Reading a minibinder interface on a bacterial integrase

A glutamate with an isoleucine and leucines for neighbors is the most distinctive residue of this largely helical site. The target is a tyrosine-type recombinase/integrase from Bacillaceae, possibly a single domain of it. Nobody has measured binding here; every structure and outcome is a computer prediction.

Target sequence: MTLTDLKQLFDYLERSQSRFSIRNELMFKLLATTGLRRSELVSLTWEQVDLVNETIRIDRKGKKERILPLHPHLTPLLASYKASLRAYQIYQTEPVFLNNRKALDPRGLHVIFKDMLKKAGLPPTRFTLHHLRHTFATLMLQQNKENVDLRTLQELLGHESITSTQVYTHVEFEQKKKAIDSFRIF

Starting binder, 90 residues: MSEEEKKKELYKYYAKQIKKMLKQISEGLEEEGGSLEQAEKELKQLLKIYIQRLKKQGYSEEEIEEFKEKFEKRIKRLLKKYEKALKKKQ

Modelled complex:
Amino acid sequence: MTLTDLKQLFDYLERSQSRFSIRNELMFKLLATTGLRRSELVSLTWEQVDLVNETIRIDRKGKKERILPLHPHLTPLLASYKASLRAYQIYQTEPVFLNNRKALDPRGLHVIFKDMLKKAGLPPTRFTLHHLRHTFATLMLQQNKENVDLRTLQELLGHESITSTQVYTHVEFEQKKKAIDSFRIF
Amino acid sequence: MSEEEKKKELYKYYAKQIKKMLKQISEGLEEEGGSLEQAEKELKQLLKIYIQRLKKQGYSEEEIEEFKEKFEKRIKRLLKKYEKALKKKQ
Repeated sequence: MTLTDLKQLFDYLERSQSRFSIRNELMFKLLATTGLRRSELVSLTWEQVDLVNETIRIDRKGKKERILPLHPHLTPLLASYKASLRAYQIYQTEPVFLNNRKALDPRGLHVIFKDMLKKAGLPPTRFTLHHLRHTFATLMLQQNKENVDLRTLQELLGHESITSTQVYTHVEFEQKKKAIDSFRIF
Repeated sequence: MSEEEKKKELYKYYAKQIKKMLKQISEGLEEEGGSLEQAEKELKQLLKIYIQRLKKQGYSEEEIEEFKEKFEKRIKRLLKKYEKALKKKQ
């Protein structure tokens, strides 16, 4: 999936006037700016979102949490989605992404993605949600060739090739934040 | 793209987001009903988040106040429109 393809998808998502347009824009922009796995996105709860510090926490079984910075485009978009849920009291343990007041499941996310591709004028059979994660990794490396720490990218993606307990230091978070803040995808 | 161009693009994006979001909230209130008080509370919290982002991007206090005034006017129009709709249904 090229940057041109992504911009075409995002242009559609931004101009869509459907009832779900804010949710849909948020979901796919979040995937494209964090590299989250499908399962990580649909399992996200409000407890994991910190709009003040502009972070998302991803919990890992038997391991330290992964703290991801929010892209500057995403913080207000995420807050806007929260505001659109105004008919509910939002409890911290509730899922972020809903379909009719229930957690969106991974298959539902896949179906929505294919529909959004079709409506954006992109071939829906050509791209999967895995392509978003791969495109994030590719663009991040391309934009930060001389300053890219491969370890920083692995930390963003949550790869388990790292054996050091220093993975979650303050210095490493600031590297993640700088990379995301400068990321040109929109 | 220069830092100034990035700031302008982000501001334009925020303005578009607000317009779309307010339309969706207005439509949701009309279809499902809802508390004017809760809607106002959520919109005020959202405004604070936009202001926080504009400050972090280095916008001047004058630019932020202009944004705030435009957002607040849009909130007032939305709530007034919905309040009128409720009175007509009674």

The binder meets the target with two helices and the loop between them. Mutations are always in the binder, and target residues are labelled as such. Each variant is compared with its parent, the best design so far.

Do K16→R and Q38→Y hurt the binder's predicted binding?

Result: No, they are predicted to help, and both enter the new parent. Neither position had a steady contact before. R16, in the first helix, now forms a salt bridge with target E14, while Y38, in the second, lies against the target's A87, Y88 and Q89 loop. A broad ring plausibly suits that loop, but either mutation could account for the gain.

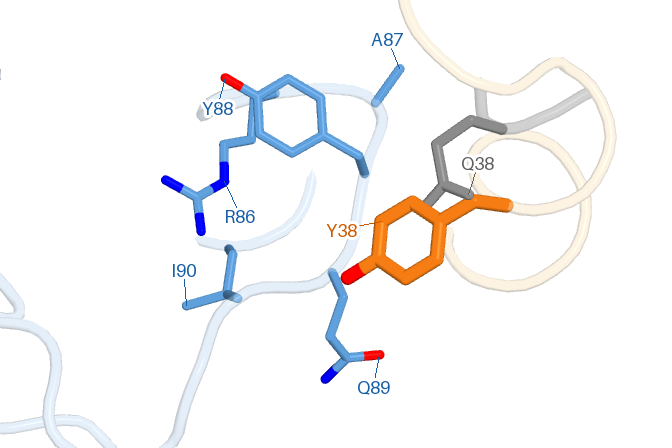
Q38→Y near target A87, Y88 and Q89, with the old side chain gray, the new one orange and the target blue. These views use one predicted model apiece and draw its polar contacts as dashes; only those that persist from model to model count as bonds in the text.

If we swap in Y13→K, Q24→M, I25→V and Y38→F, does the modelled binder hold the target any differently?

Result: Yes, its predicted hold is far weaker. Y13's hydrogen bond to target E25 disappears, as do Q24's to target S84 and the R19 backbone. The shorter V25 only grazes target A83 and S84, and F38 keeps just target Q89. The damage may be cumulative.

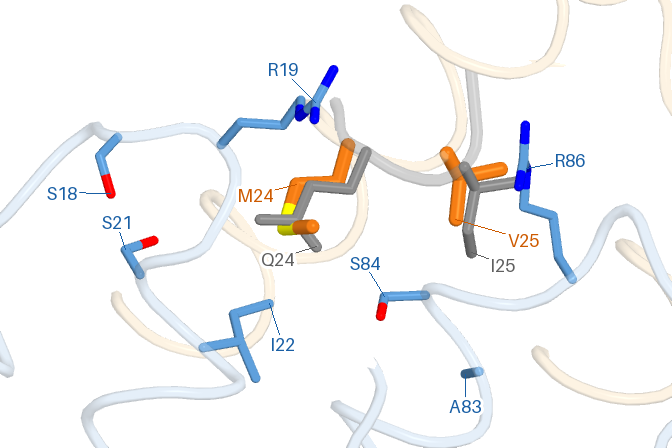
Q24→M and I25→V near target R19, I22, A83 and S84.

Can you tell whether E32→I and S35→T affect binding?

Result: They seem to: predicted binding weakens. Position 32 makes only glancing contact before and after. In the binder's loop, T35 lacks the backbone hydrogen bond that S35 made with target A87, and binder L29 and Y38 also leave that alanine. This suggests a shift at that end of the interface.

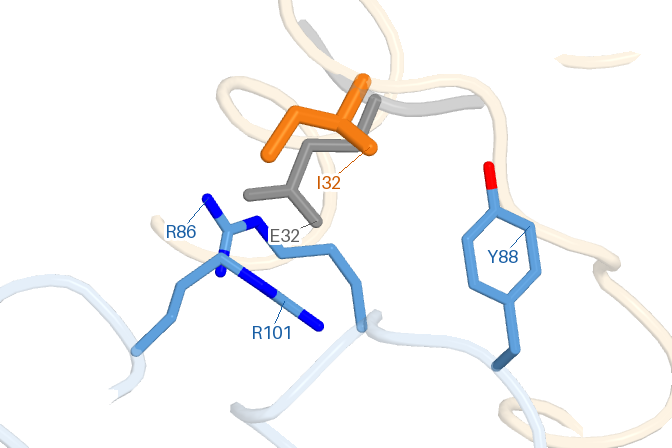
E32→I near target R86, Y88 and R101.

Does the variant with E32→I and S35→D retain less computed affinity than the parent?

Result: Yes, it is predicted to retain less. I32 now rests against target R86, but positions 35 and 29 again lose target A87. The shared isoleucine is a suspect, though it is never tested alone.

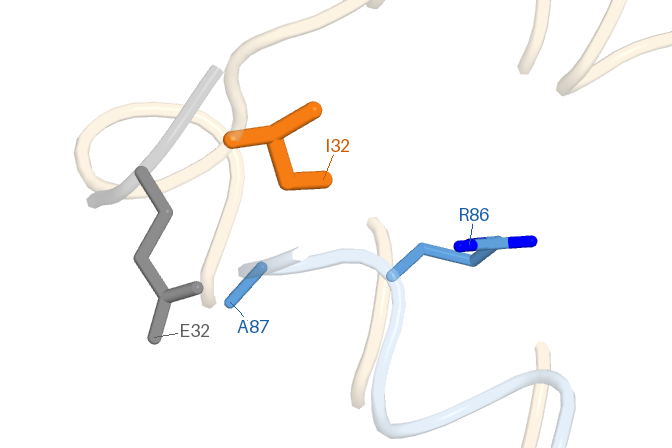
E32→I near target R86 and A87, with the old binder laid onto the new pose.

Would Y14→E, R16→T, K20→Q and L29→I make predicted binding weaker or stronger?

Result: Much weaker, most likely. The model cannot place this binder reliably, so new contacts are unknown. In the parent, Y14 covers target P76, R16 pairs with target E14, K20 hydrogen-bonds to the target backbone at E14 and S16, and L29 touches target A87. The variant therefore alters contacts all along the first helix.

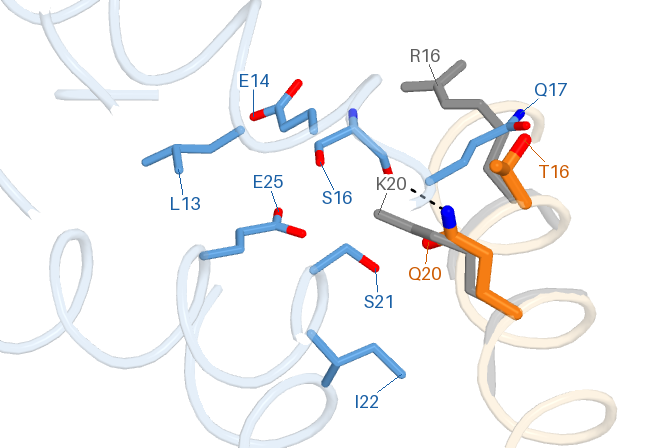
K20→Q and R16→T near target E14, S16, I22 and E25.

Do Y13→F, I25→V, S35→A and Y50→I hurt binding?

Result: Yes, predicted binding suffers badly, again without a trustworthy placement. Phenylalanine lacks the hydroxyl that Y13 offers target E25. Smaller side chains replace I25, beside target A83 and S84, and Y50, over target P76, while alanine takes the loop position next to target A87. No single cause can be picked out.

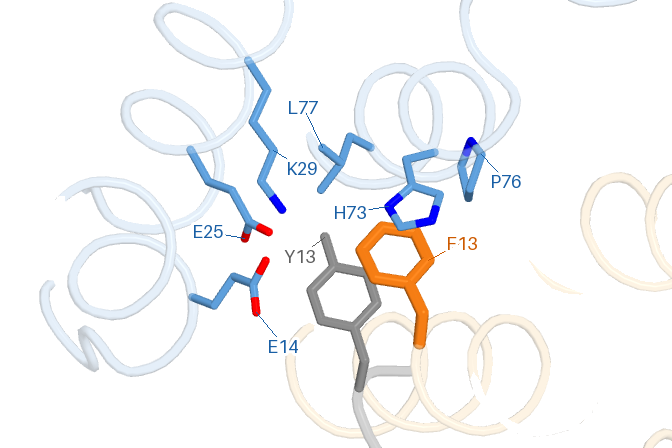
Y13→F near target E14, E25, K29 and H73.

With K20→T and E32→M swapped in, does the binder's hold change?

Result: Yes, it loosens greatly in the model. T20 still touches target I22 but loses the lysine's hydrogen bonds to the target backbone, presumably for lack of reach. M32 finds no steady partner, and binder L29 and S35 both let go of target A87.

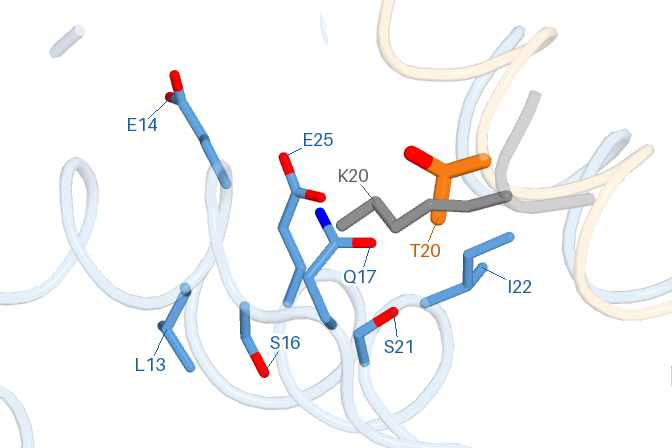
K20→T near target E14, S16 and I22.

Do Q24→D, E31→Q, Y38→E and A39→F affect how the binder binds?

Result: They appear to: predicted binding falls sharply. D24 gives up the glutamine's hydrogen bonds, E38 loses the target loop that the tyrosine covered, and position 31 has no steady contact either way. F39 reaches target R86, but its bulk may crowd the area, since binder L29 and S35 lose target A87.

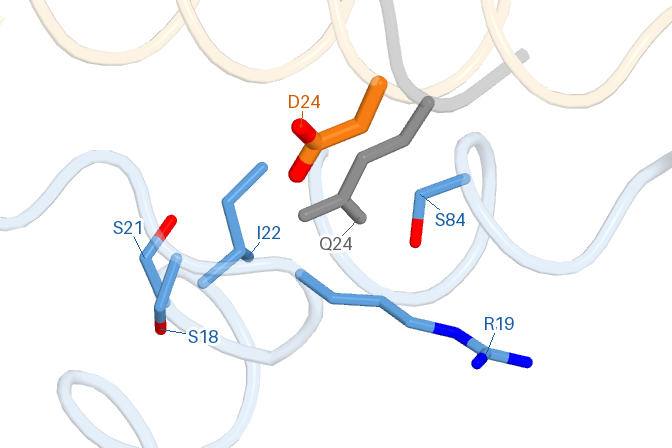
Q24→D near target R19, S21, I22 and S84.

Is the variant with Y13→E, K20→Y, E32→H and I49→V expected to keep less affinity than the parent?

Result: Yes, far less is predicted. E13 puts a negative charge near target E25, where the tyrosine made a hydrogen bond, and probably repels it. Y20 bonds to the target backbone at R19 instead of E14 and S16, H32 meets target R86, and V49 moves from target P76 to T75 and A79. Binder L29 and S35 again lose target A87.

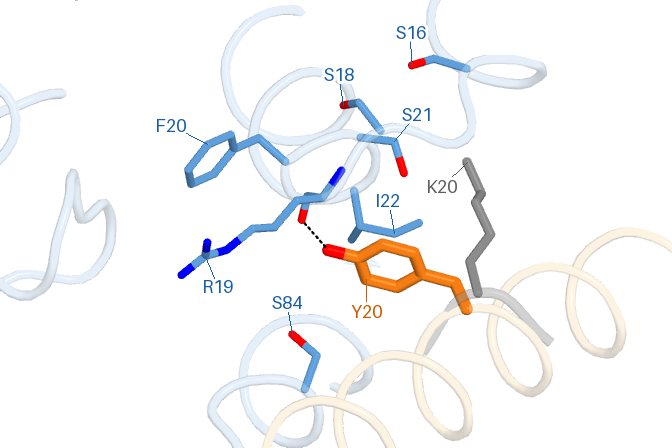
K20→Y near target S16, R19, S21 and I22.

Would the variant with Q17→W, Q24→N, A39→V and L46→V be predicted to bind more weakly or more strongly?

Result: It is predicted to bind more strongly, and it becomes the parent with all four mutations. Q17 touched target L77 and S80. W17 keeps both, adds target I22, E25 and L26, and hydrogen-bonds to E25. A large ring with an NH group suits a greasy patch containing an acid, making this an attractive explanation, though it is not isolated. V39 fits more closely against target A87 than the alanine did. N24 and V46 shed contacts, keeping the target's R19 backbone and A79 respectively.

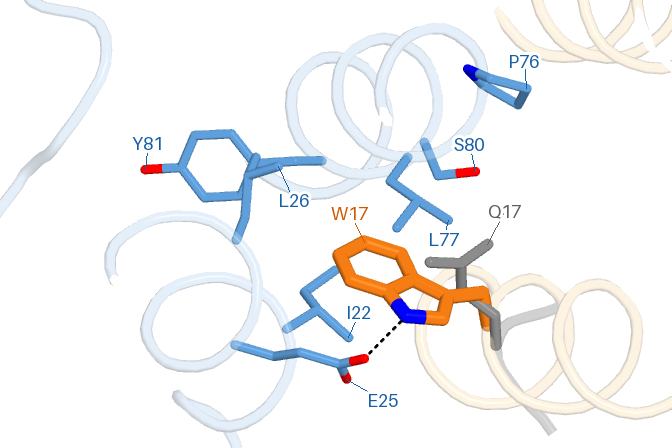
Q17→W near target I22, E25, L26, L77 and S80.

Do Y13→D, Y14→H, K20→L and E42→V hurt binding?

Result: No, predicted binding is essentially unchanged, and the parent stays. D13 loses hydrogen bonds to target E25 and K29 and sits near the like-charged target E14. H14 only skims target P76, L20 trades backbone bonds for contact with target S21, and position 42 stays marginal. Binder R16 switches its salt bridge to target E25, which may compensate, but the contacts do not fully explain this tolerance.

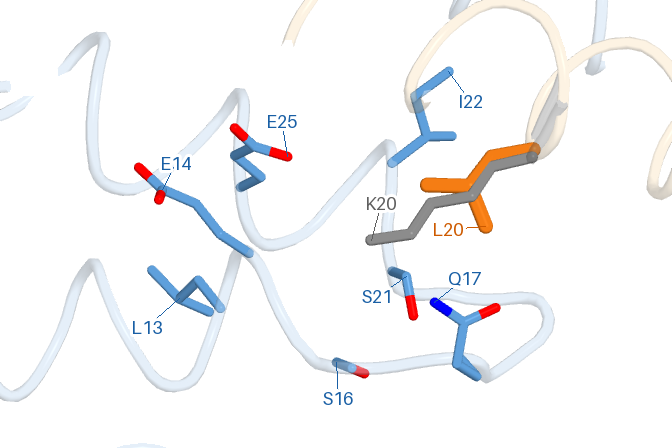
K20→L near target E14, S16, S21 and I22.

If we swap in G28→N and K56→R, does the binder hold on any differently?

Result: Not really; the predicted hold is the same, and neither is kept. Where glycine had no steady contact, N28 hydrogen-bonds to the target backbone at S84 and L85 and touches target R86. R56 turns a faint contact with target E54 into a salt bridge. Exposed polar bonds may gain little over bonds to water.

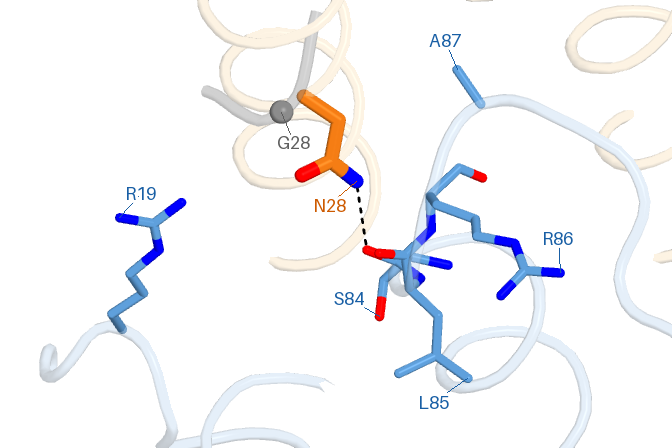
G28→N near target S84, L85 and R86.

Can you tell whether E27→R and K56→R affect binding?

Result: They don't appear to in the model, so the parent stands. E27 just brushed target R19, whereas R27 lies against it, perhaps offsetting added contact with charge repulsion. R56 has no steady partner this time, so its bridge to target E54 looks unreliable.

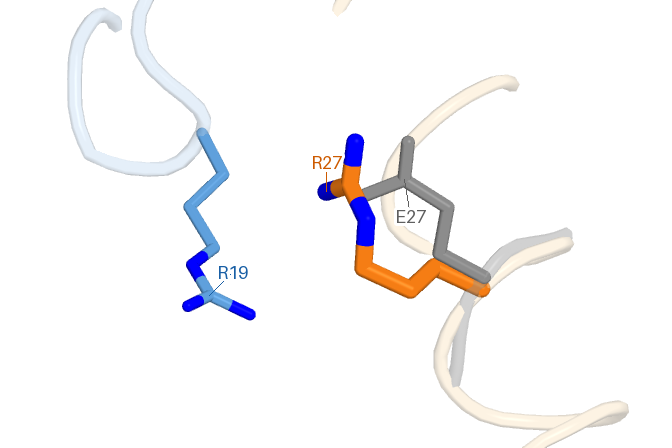
E27→R near target R19.

Does the variant with E32→G and V39→I retain less computed affinity than the parent?

Result: Yes, less is predicted. In this parent E32 forms a salt bridge with target R101, which glycine cannot replace, and glycine may also loosen the end of the first helix. I39 touches target A87 as valine did, but binder L29 loses that contact.

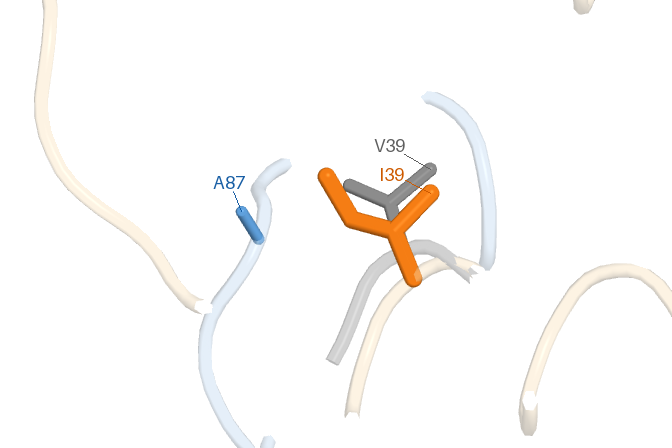
V39→I near target A87.

Would Y13→F, E27→R, G28→N and S35→D make predicted binding weaker or stronger?

Result: Probably neither; the prediction is roughly equal, and the parent stays. F13 keeps target E14 but loses the tyrosine's hydrogen bonds, while binder R16 again turns to target E25. R27 meets target R19, and N28 bonds to the target's S84 and L85 backbone. D35 preserves the backbone bond to target A87, so serine itself is not required there.

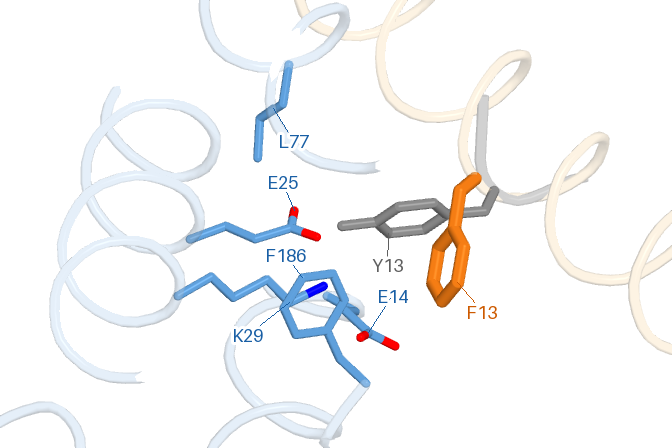
Y13→F near target E14, E25, K29 and L77.

The best design carries K16→R, Q17→W, Q24→N, Q38→Y, A39→V and L46→V. It is predicted to bind far better than the start, with a confidently modelled interface.

Final sequence: MSEEEKKKELYKYYARWIKKMLKNISEGLEEEGGSLEYVEKELKQVLKIYIQRLKKQGYSEEEIEEFKEKFEKRIKRLLKKYEKALKKKQ

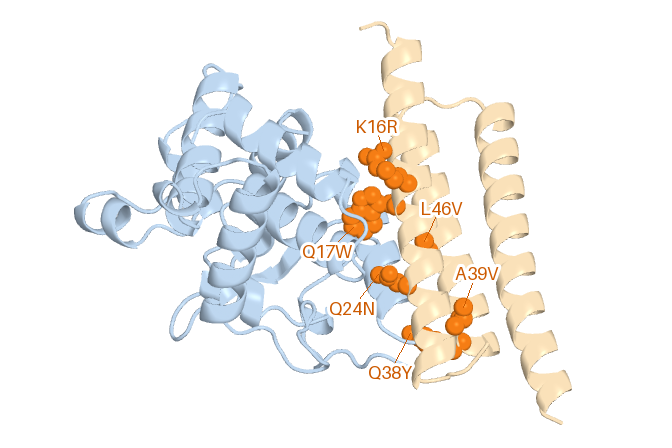
The whole final complex, with the target pale blue, the binder pale orange and side chains that differ from the start as orange spheres.

The predictions favor a binder that covers two areas, although mutations always came in groups, so individual roles are inferred. Around target I22, E25, L26 and L77, they favor a large aromatic hydrogen-bond donor at binder position 17, with arginine at 16 to pair with a nearby acid. At the target's A87 to Q89 loop, they favor tyrosine at 38, a modest hydrophobic residue at 39, leucine at 29 and a backbone bond from 35. Between these areas, binder I25 meets target A83 and S84, and I49 and Y50 cover target P76.

Binder Y13 and K20 supply hydrogen bonds, but both can be replaced in the parent containing W17. Extra polar contacts at 27, 28 and 56 bring no predicted gain. The predictions argue against replacing binder E32 or Y38, and against losing contact with target A87, a recurring feature of the weaker variants.